# Side-chain replacements in a minibinder against nicotinamide-nucleotide adenylyltransferase

The target was nicotinamide-nucleotide adenylyltransferase from Thermoprotei.

Target sequence: MRQIYTRSFYPGRFQPFHKGHFHAIKYVLDMSREVVIGVTAAQFNFLKDNPFTAGERVEMVKLALGDEHYRRCYVIPLDNVTDNAEWLSMVESKVPRFEAVFTNNVLVELLAKRKGYKVHNIPFKDRENLKGSKIRELMASEKPWRHLIPEPVARFIDEIDGEERIRKLYKAERIPLP

Starting binder sequence: MPTPADEAEKAELRRQIRQALRQAINDILQEGFDDDIEDRLRDAAEFLKITDEVLPGRSVAEVREFLRFVRRRYGLPQ

The two are predicted to dock like this:
């Protein structure tokens, strides 16, 4: 695929990083010389839906991409902001300039178009299985999940006891009403 | 039967729960390539339904515990 952009922006949460994310980043890199990878919701961690820290997620991205792809990327944690209209301005203040935004998130698409960026959607790969919520559920119930994750990332999750962390977070979620 | 003061306190607590859930929904919507946004929004919508349909019939203590739960669940200040 022909590289159209000098630099593009790809925001993702990576809770955890999975093979669908790898496929998406490769798609962006096929169209872009460099990619800014925004690690979104960076302030959230050790929660049922956000079990991994931003630092852990930055490590997952590096491990998944390897040297060849990683050297073409900037990986930058990005906190959420209270006012949606200010989100993209916050991004612009924290990351290198970019020409295009690659995302399937409707809010991000609307904000990017409003500021005049080119916007591309990314084809989903095996969306039924390559979902953060599905993978976290598999970990919590001790069902197979490693085949959905790049091998170096799966090893890292094991090194930090990520499966046990997720099990504990799921057990701690007691809705206090019957 | 709950007193008028209890009903006023519960109404204020439910307002705070709704505000916390609106904040959580806003946080969910700011995620980039988010493969599970629909699942997470569905969870938040269920908590709104509980707030509107179940909590009016509960004690002040139970409503306060649900507020603490929502804040903890979504990483919001207590």
């Amino acid at each position: 695929m022909r590289q159209i952009y000098t630099r593009s922006f790809y925001p993702g949460r990576f809770q955890p990083f999975h093979k669908g994310h790898f496929h998406a980043i490769k798609y962006v890199l096929d169209m872009s010389r460099e990619v800014v990878i925004g690690v979104t919701a960076a302030q959230f961690n050790f929660l049922k839906d956000n079990p991994f820290t931003a630092g852990e997620r930055v490590e997952m991205v590096k491990l998944a991409l390897g040297d060849e792809h990683y050297r073409r990327c900037y990986v930058i944690p990005l906190d959420n902001v209270t006012d949606n209209a200010e989100w993209l301005s916050m991004v612009e203040s924290k990351v290198p300039r970019f020409e295009a935004v690659f995302t399937n998130n409707v809010l991000v698409e609307l904000l990017a178009k409003r500021k005049g960026y080119k916007v591309h959607n990314i084809p989903f790969k095996d969306r039924e299985n390559l979902k953060g919520s599905k993978i976290r559920e598999l970990m919590a119930s001790e069902k197979p999940w490693r085949h959905l994750i790049p091998e170096p990332v799966a090893r890292f999750i094991d090194e930090i006891d990520g499966e046990e962390r997720i099990r504990k977070l799921y057990k701690a979620e007691r809705i206090p009403l019957p | 039967m709950p007193t008028p003061a209890d009903e006023a306190e519960k109404a204020e607590l439910r307002r705070q729960i709704r505000q916390a859930l609106r904040q959580a929904i806003n946080d969910i919507l700011q995620e980039g390539f988010d493969d599970d946004i629909e699942d997470r929004l569905r969870d938040a919508a269920e908590f709104l339904k509980i707030t509107d349909e179940v909590l009016p019939g509960r004690s002040v203590a139970e409503v306060r515990e649900f507020l603490r739960f929502v804040r903890r669940r979504y990483g919001l200040p207590q």

All structures and binding changes were computed by a prediction model, not measured.

## Design 1: D27F/E65L

Given D27F/E65L, the model expected better binding than from the starting design. In the binder's first helix, D27 had rested against target F44 and hydrogen-bonded to target N80. F27 gave up the hydrogen bonds and lay against target F44, N80 and V81. In the third helix, L65 touched target P176, as the glutamate had.

Both replacements exchanged a carboxylate for a hydrophobic group beside nonpolar target residues, which plausibly lowered the cost of shedding water. Neither was tested alone. The pair was carried forward as the running best.

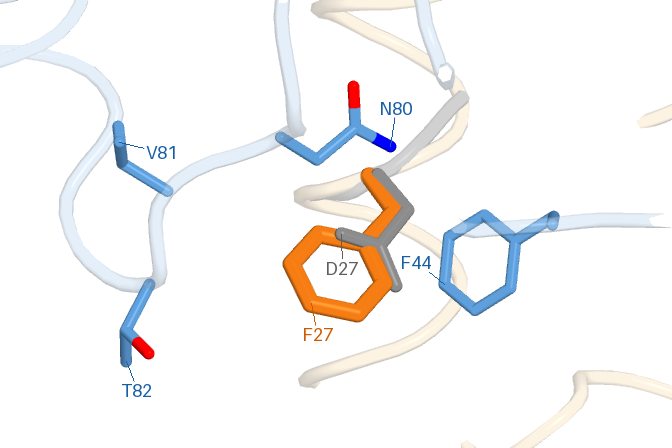
D27F beside target F44, N80, V81 and T82, with the old side chain in gray, the new one in orange and target residues in blue. These views use one predicted model apiece and draw its polar contacts as dashes; the text goes by what most predictions agree on, which may be fewer bonds.

## Design 2: Q30M/F33I

Q30M/F33I left predicted binding to the target about unchanged. Q30, in the binder's first helix, had hydrogen-bonded to target N84 and the backbone of V81. Methionine lost those bonds, stayed against target W87 and reached L107 and L111. In the binder loop that follows this helix, F33 had touched target N105, whereas I33 met target Y10 and N104. New hydrophobic contact may have offset the lost polar bonds. Neither replacement was kept.

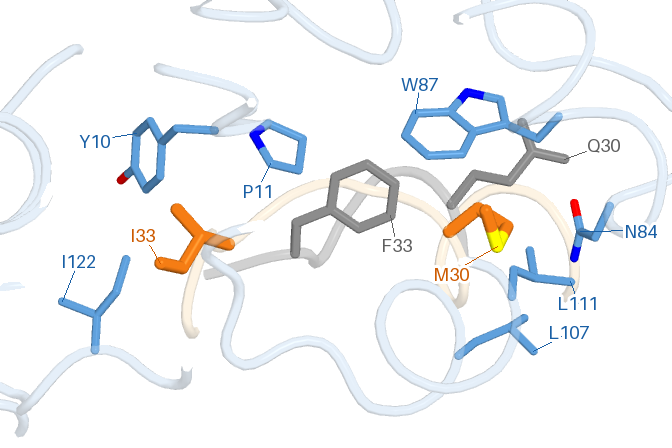
Q30M/F33I among target Y10, P11, N84, W87, L107, L111 and I122.

## Design 3: N26S/F66A

What N26S/F66A did, in the prediction, was reduce binding. In the first helix, S26 formed a hydrogen bond to target N84, which the asparagine had simply leaned on. In the third helix, F66 had covered target I175, P176 and L177, but alanine only grazed L177. The neighbouring binder residue L65 also lost its contact with target P176.

Removing an aromatic ring from this hydrophobic stretch seemed the likelier cause, although the two effects were not separated. The running best stood.

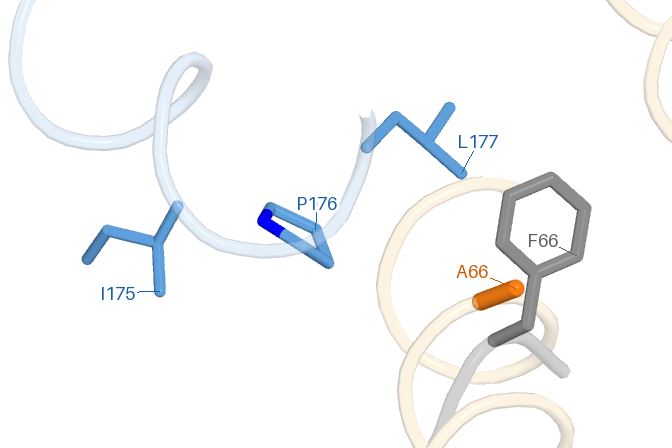
F66A beside target I175, P176 and L177.

## Design 4: F33N

Computed against the running best, F33N came out positive for binding. The phenylalanine in the binder's loop had only rested on target N105. Asparagine settled against target Y10 and T103, and hydrogen-bonded to the T103 side chain and to the target backbone at P11, F102 and N104. Its own backbone also paired with that of target P11. Nearby, binder E31 gained a backbone hydrogen bond to target T40 while losing a bond to N80.

A small amide can both donate and accept hydrogen bonds, which probably suited a site lined with backbone groups better than a phenyl ring did. F33N joined the running best.

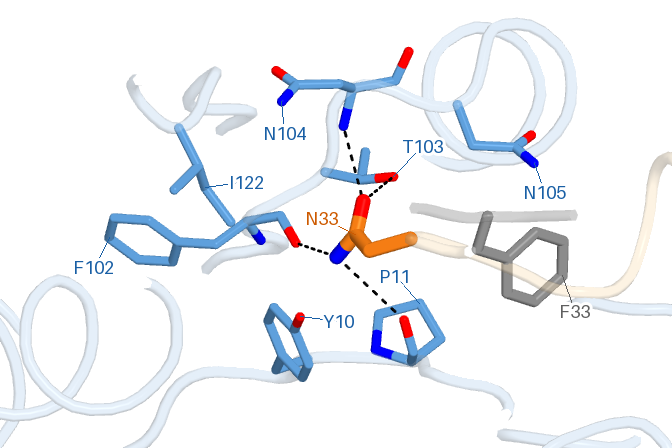
F33N among target Y10, P11, F102, T103, N104 and N105.

## Design 5: L65A

L65A left the binder's modelled hold on the target much as it was. Alanine at this third-helix position still touched target P176, so the extra bulk of leucine appeared unnecessary for that contact. The running best retained L65.

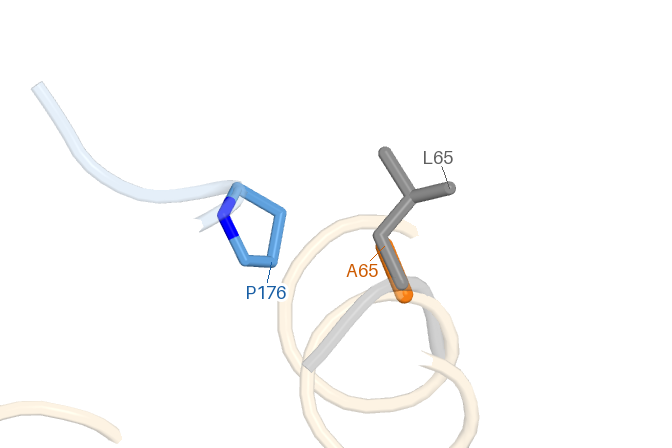
L65A beside target P176.

## Design 6: D34P/R73P

In predicted binding, the D34P/R73P variant fell far below the running best. D34, in the binder's loop, had formed a salt bridge with target R13, whereas P34 lay against target N104. R73, in the third helix, had bridged to target D49 and E173, but P73 scarcely reached E173. Binder N33 also lost its bonds to target F102 and T103.

Proline has no charge or backbone NH and restricts the chain's conformation, so it may have distorted the loop or the helix as well as removing ion pairs. The share due to each replacement was unknown, and both were dropped.

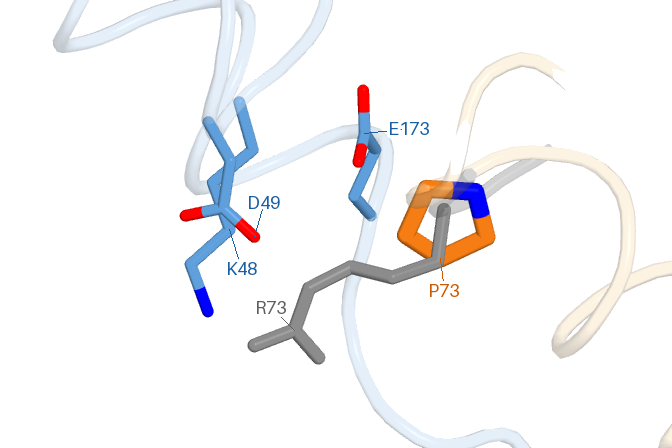
R73P near target K48, D49 and E173.

## Design 7: D35M

With D35M, the model expected essentially unaltered binding. The aspartate in the binder's loop had hydrogen-bonded to target H18, H21 and the backbone of G132. Methionine made none of these bonds but lay along target H18, G20, H21 and K131. Either the packing compensated, or the bonds had offered little over those that aspartate makes with water. D35 was retained.

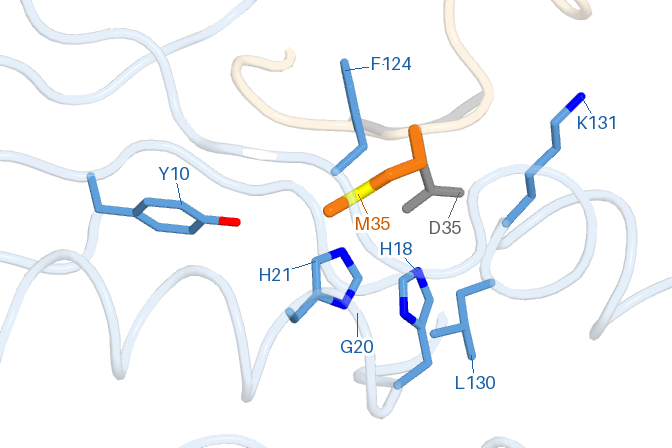
D35M among target residues including H18, G20, H21 and K131.

## Design 8: D34Y/G75L

D34Y/G75L greatly weakened predicted binding to the target. Y34 lacked the salt bridge to target R13 and occupied another site, among target H18, G20, H21, A24, F124 and L130, with a hydrogen bond to the backbone of K125. Its binder neighbours E31, G32 and D35 lost hydrogen bonds to target T40, N105 and H18, respectively. Position 75, in the binder's tail, made only glancing contact before and after.

The tyrosine's broad contact may have come at the price of the loop's fit, though an effect of losing the flexible glycine could not be excluded. Neither replacement was carried forward.

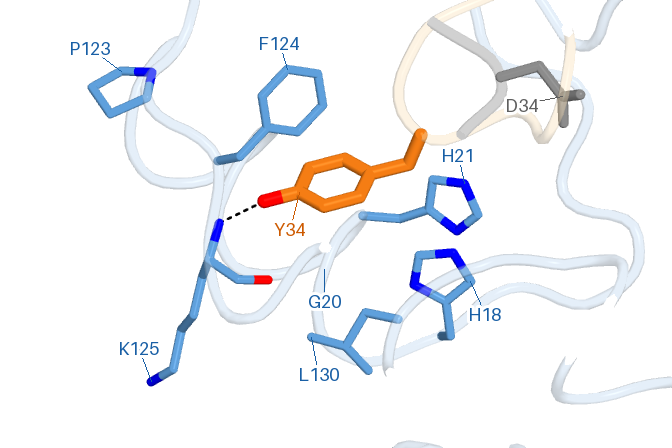
D34Y among target H18, G20, H21, F124, K125 and L130.

## Design 9: N33Y/R40Y

The computed effect of N33Y/R40Y was to reduce binding. In the binder's loop, Y33 only brushed target N105, and the asparagine's hydrogen-bond network was gone. In the second helix, Y40 stayed against target R13 and D49. It removed a positive charge from beside R13, but also the salt bridge to D49.

The result agreed with the earlier preference for asparagine over an aromatic ring at binder position 33, although the lost ion pair may have contributed. The pair was set aside.

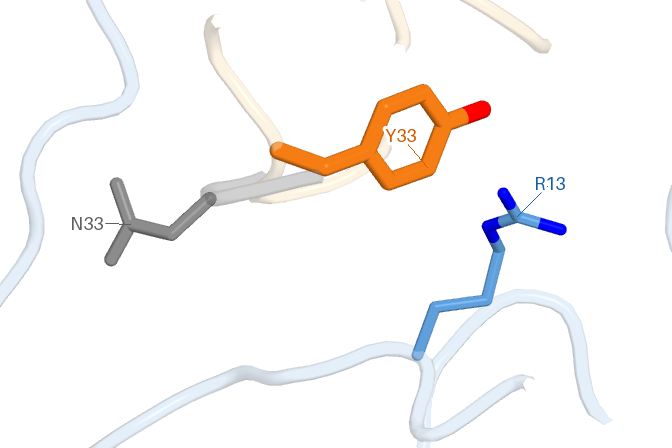
N33Y near target R13, with the old binder superimposed on the new pose.

## Design 10: L29Y

Compared with the running best, L29Y was computed to be flat for binding. This first-helix position kept its backbone hydrogen bond to target N105 and its contact with L107, and the ring also reached target V106. Either side chain apparently supplied enough nonpolar surface, and the backbone bond was available to both. L29 stayed.

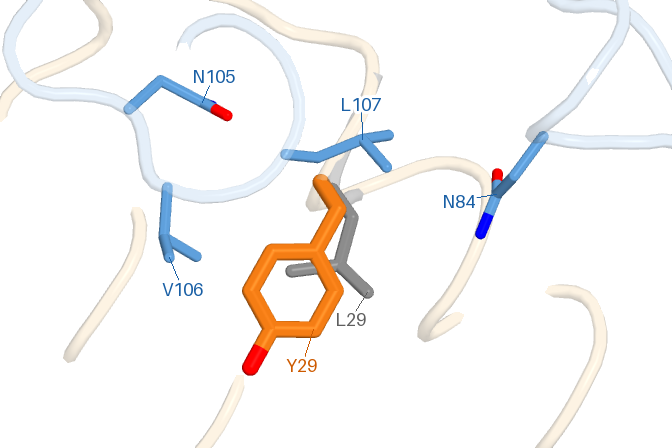
L29Y beside target N84, N105, V106 and L107.

## Design 11: D35L/I50V

D35L/I50V left the predicted hold on the target about where it had been. In the binder's loop, L35 exchanged the aspartate's hydrogen bonds for contact with target F124 and R127. Position 50, in the second helix, hardly reached target L177 with either side chain. As with D35M, a hydrophobic residue seemed tolerable at binder position 35 without offering an advantage. Neither replacement was adopted.

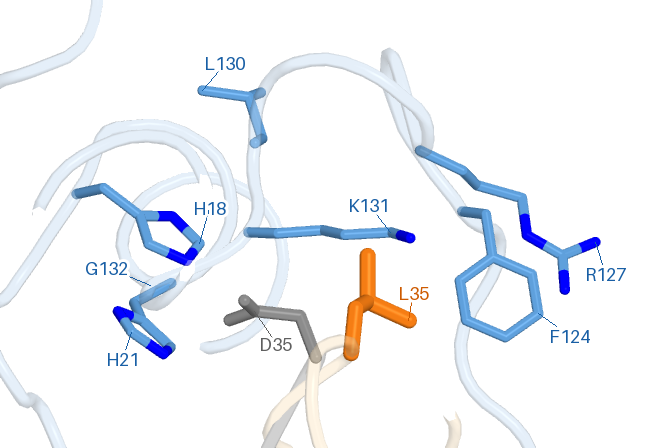
D35L among target H18, H21, F124, R127, K131 and G132.

## Design 12: Q30M

The Q30M variant's modelled binding paralleled that of the running best. Glutamine in the first helix had hydrogen-bonded to target N80, N84 and the backbone of V81. Methionine instead nestled against target N84, W87, L107, V108 and L111, while binder L29 lost contact with target L107.

Tested alone, the replacement supported the reading of design 2: this position lay between polar and hydrophobic surfaces and could apparently use either. Q30 was retained.

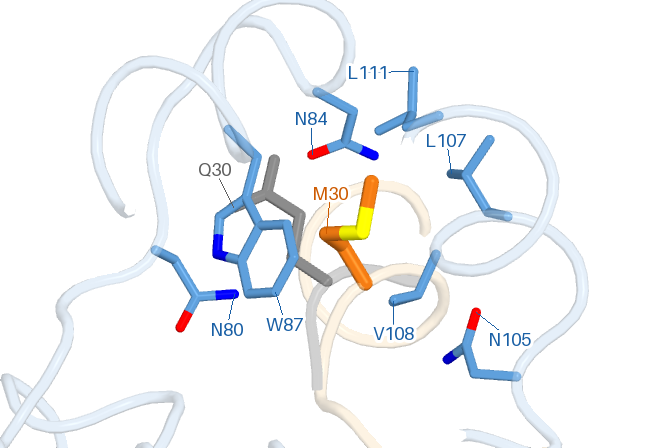
Q30M among target N80, N84, W87, L107, V108 and L111.

## Design 13: G32Q

Given G32Q, the model expected no real change in binding. Glycine, at the start of the binder's loop, had offered a backbone hydrogen bond to target N105. Glutamine made backbone bonds to target N104 and N105, hydrogen-bonded to T103, and touched P11, W87 and V108. Binder L29 lost its contact with target L107.

There was evidently room for a side chain, but the added contacts did not explain the level outcome. The cost of burying an amide may have cancelled their benefit. G32 stayed.

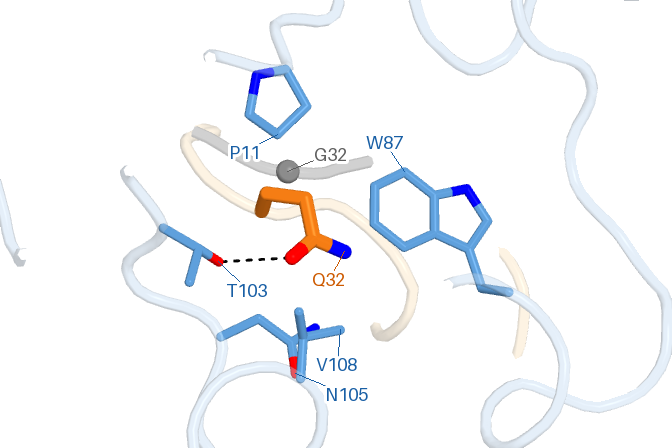
G32Q among target P11, W87, T103, N105 and V108.

## Design 14: G32N/R73K

G32N/R73K was predicted to weaken binding to the target. In the binder's loop, N32 hydrogen-bonded to target T103 and the backbone of P11, but lacked the backbone bond to N105 that both glycine and glutamine had made. Binder E31 also lost its backbone bond to target T40. In the third helix, K73 preserved the salt bridges to target D49 and E173.

The contacts pointed to a disturbed loop backbone more than to the lysine, but neither replacement was tested alone. Both were discarded.

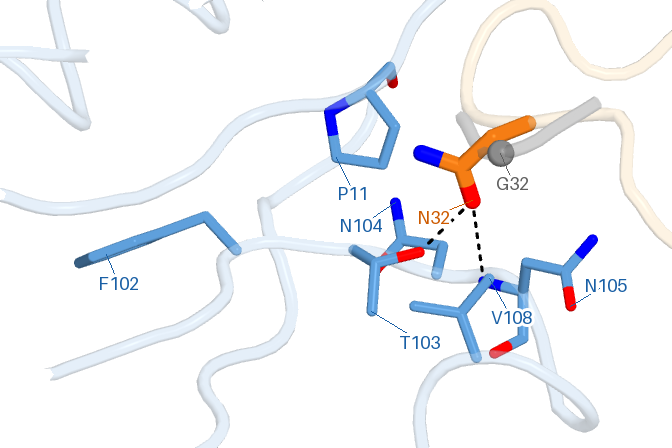
G32N among target P11, F102, T103, N104, N105 and V108.

## Design 15: E31G

E31G made the binder's predicted hold tighter than that of the running best. Glutamate, at the end of the first helix, had formed a salt bridge with target R13. Glycine gave this up and kept only the backbone hydrogen bond to target T40. Elsewhere, binder Q23, F47 and F69 gained contacts with target T82, I175 and R174, respectively, while binder R73 lost its bridge to target D49.

The local contacts alone did not explain the gain. Glycine may have eased the turn into the loop, and the glutamate may have been dispensable because binder D34 and D36 also paired with target R13. E31G joined the running best.

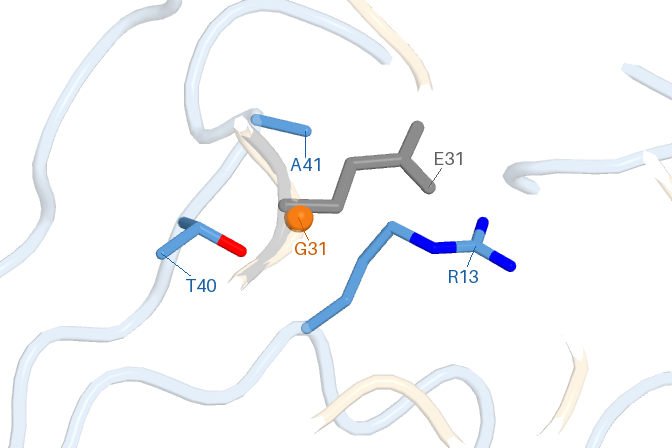
E31G beside target R13, T40 and A41.

## Design 16: Q30R

The Q30R variant underperformed the running best in predicted binding. Arginine at this first-helix position still hydrogen-bonded to target N84 and the backbone of V81, and still touched W87, but it lost glutamine's close fit against target N80 and V81. Binder Q23, N26 and L29 also lost packing contacts.

Since neutral glutamine and methionine had fared alike, a bulky charged group was probably harder to accommodate beside the target's hydrophobic surface. Q30R was not kept.

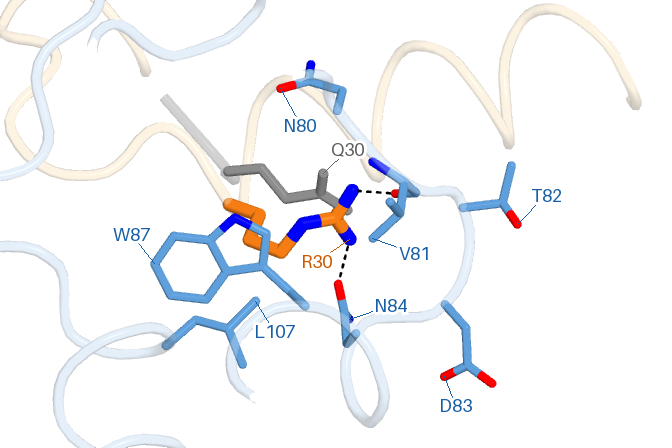
Q30R among target N80, V81, N84, W87 and L107.

## The resulting binder: D27F/E31G/F33N/E65L

The best design overall was design 15, whose predicted binding was far better than that of the starting design. Its interface was modelled with confidence.

Final binder sequence: MPTPADEAEKAELRRQIRQALRQAINFILQGGNDDDIEDRLRDAAEFLKITDEVLPGRSVAEVRLFLRFVRRRYGLPQ

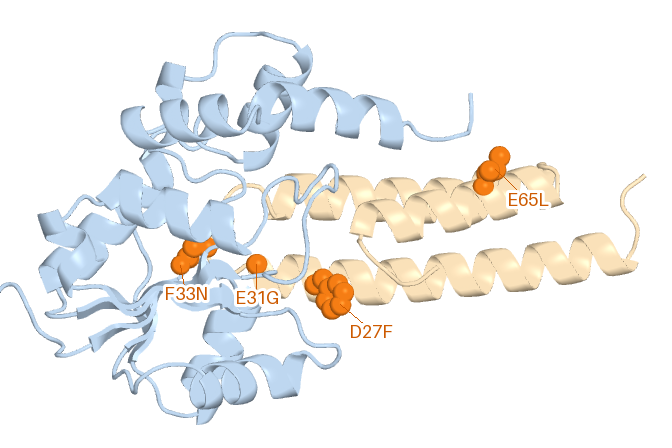
The whole final complex, with the target in pale blue, the binder in pale orange and the side chains that differ from the start as orange spheres.

## What the predictions favored

In the binder's loop and the turn leading into it, the predictions favored small residues and hydrogen bonds to the target backbone. The clearest evidence came from the single replacements that placed glycine at position 31 and asparagine at 33. Acidic binder residues met the target's basic groups: D34 paired with R13, D36 with R13 and R136, and second-helix D39 with K131, although binder positions 36 and 39 were never varied.

On the helices, the favored binder placed F27 against target F44, and F66 and F69 over target I175 and P176, with R40 and R73 bridging to target D49 and E173. Support for these came from paired replacements or, for F69, from contacts alone. Binder position 30 suited a neutral side chain, either glutamine or methionine. Positions 29, 35 and 65 tolerated alternatives, and position 32 accepted glutamine, all without predicted gain.

The predictions argued against arginine at binder position 30 and an aromatic ring at 33. With the uncertainty of paired replacements, they also disfavored proline or tyrosine in place of D34, proline at 73, alanine at 66 and asparagine at 32. Added contact alone was a poor guide, and predicted binding tended to fall when the loop lost its hydrogen bonds to the target around T40 and F102 to N105.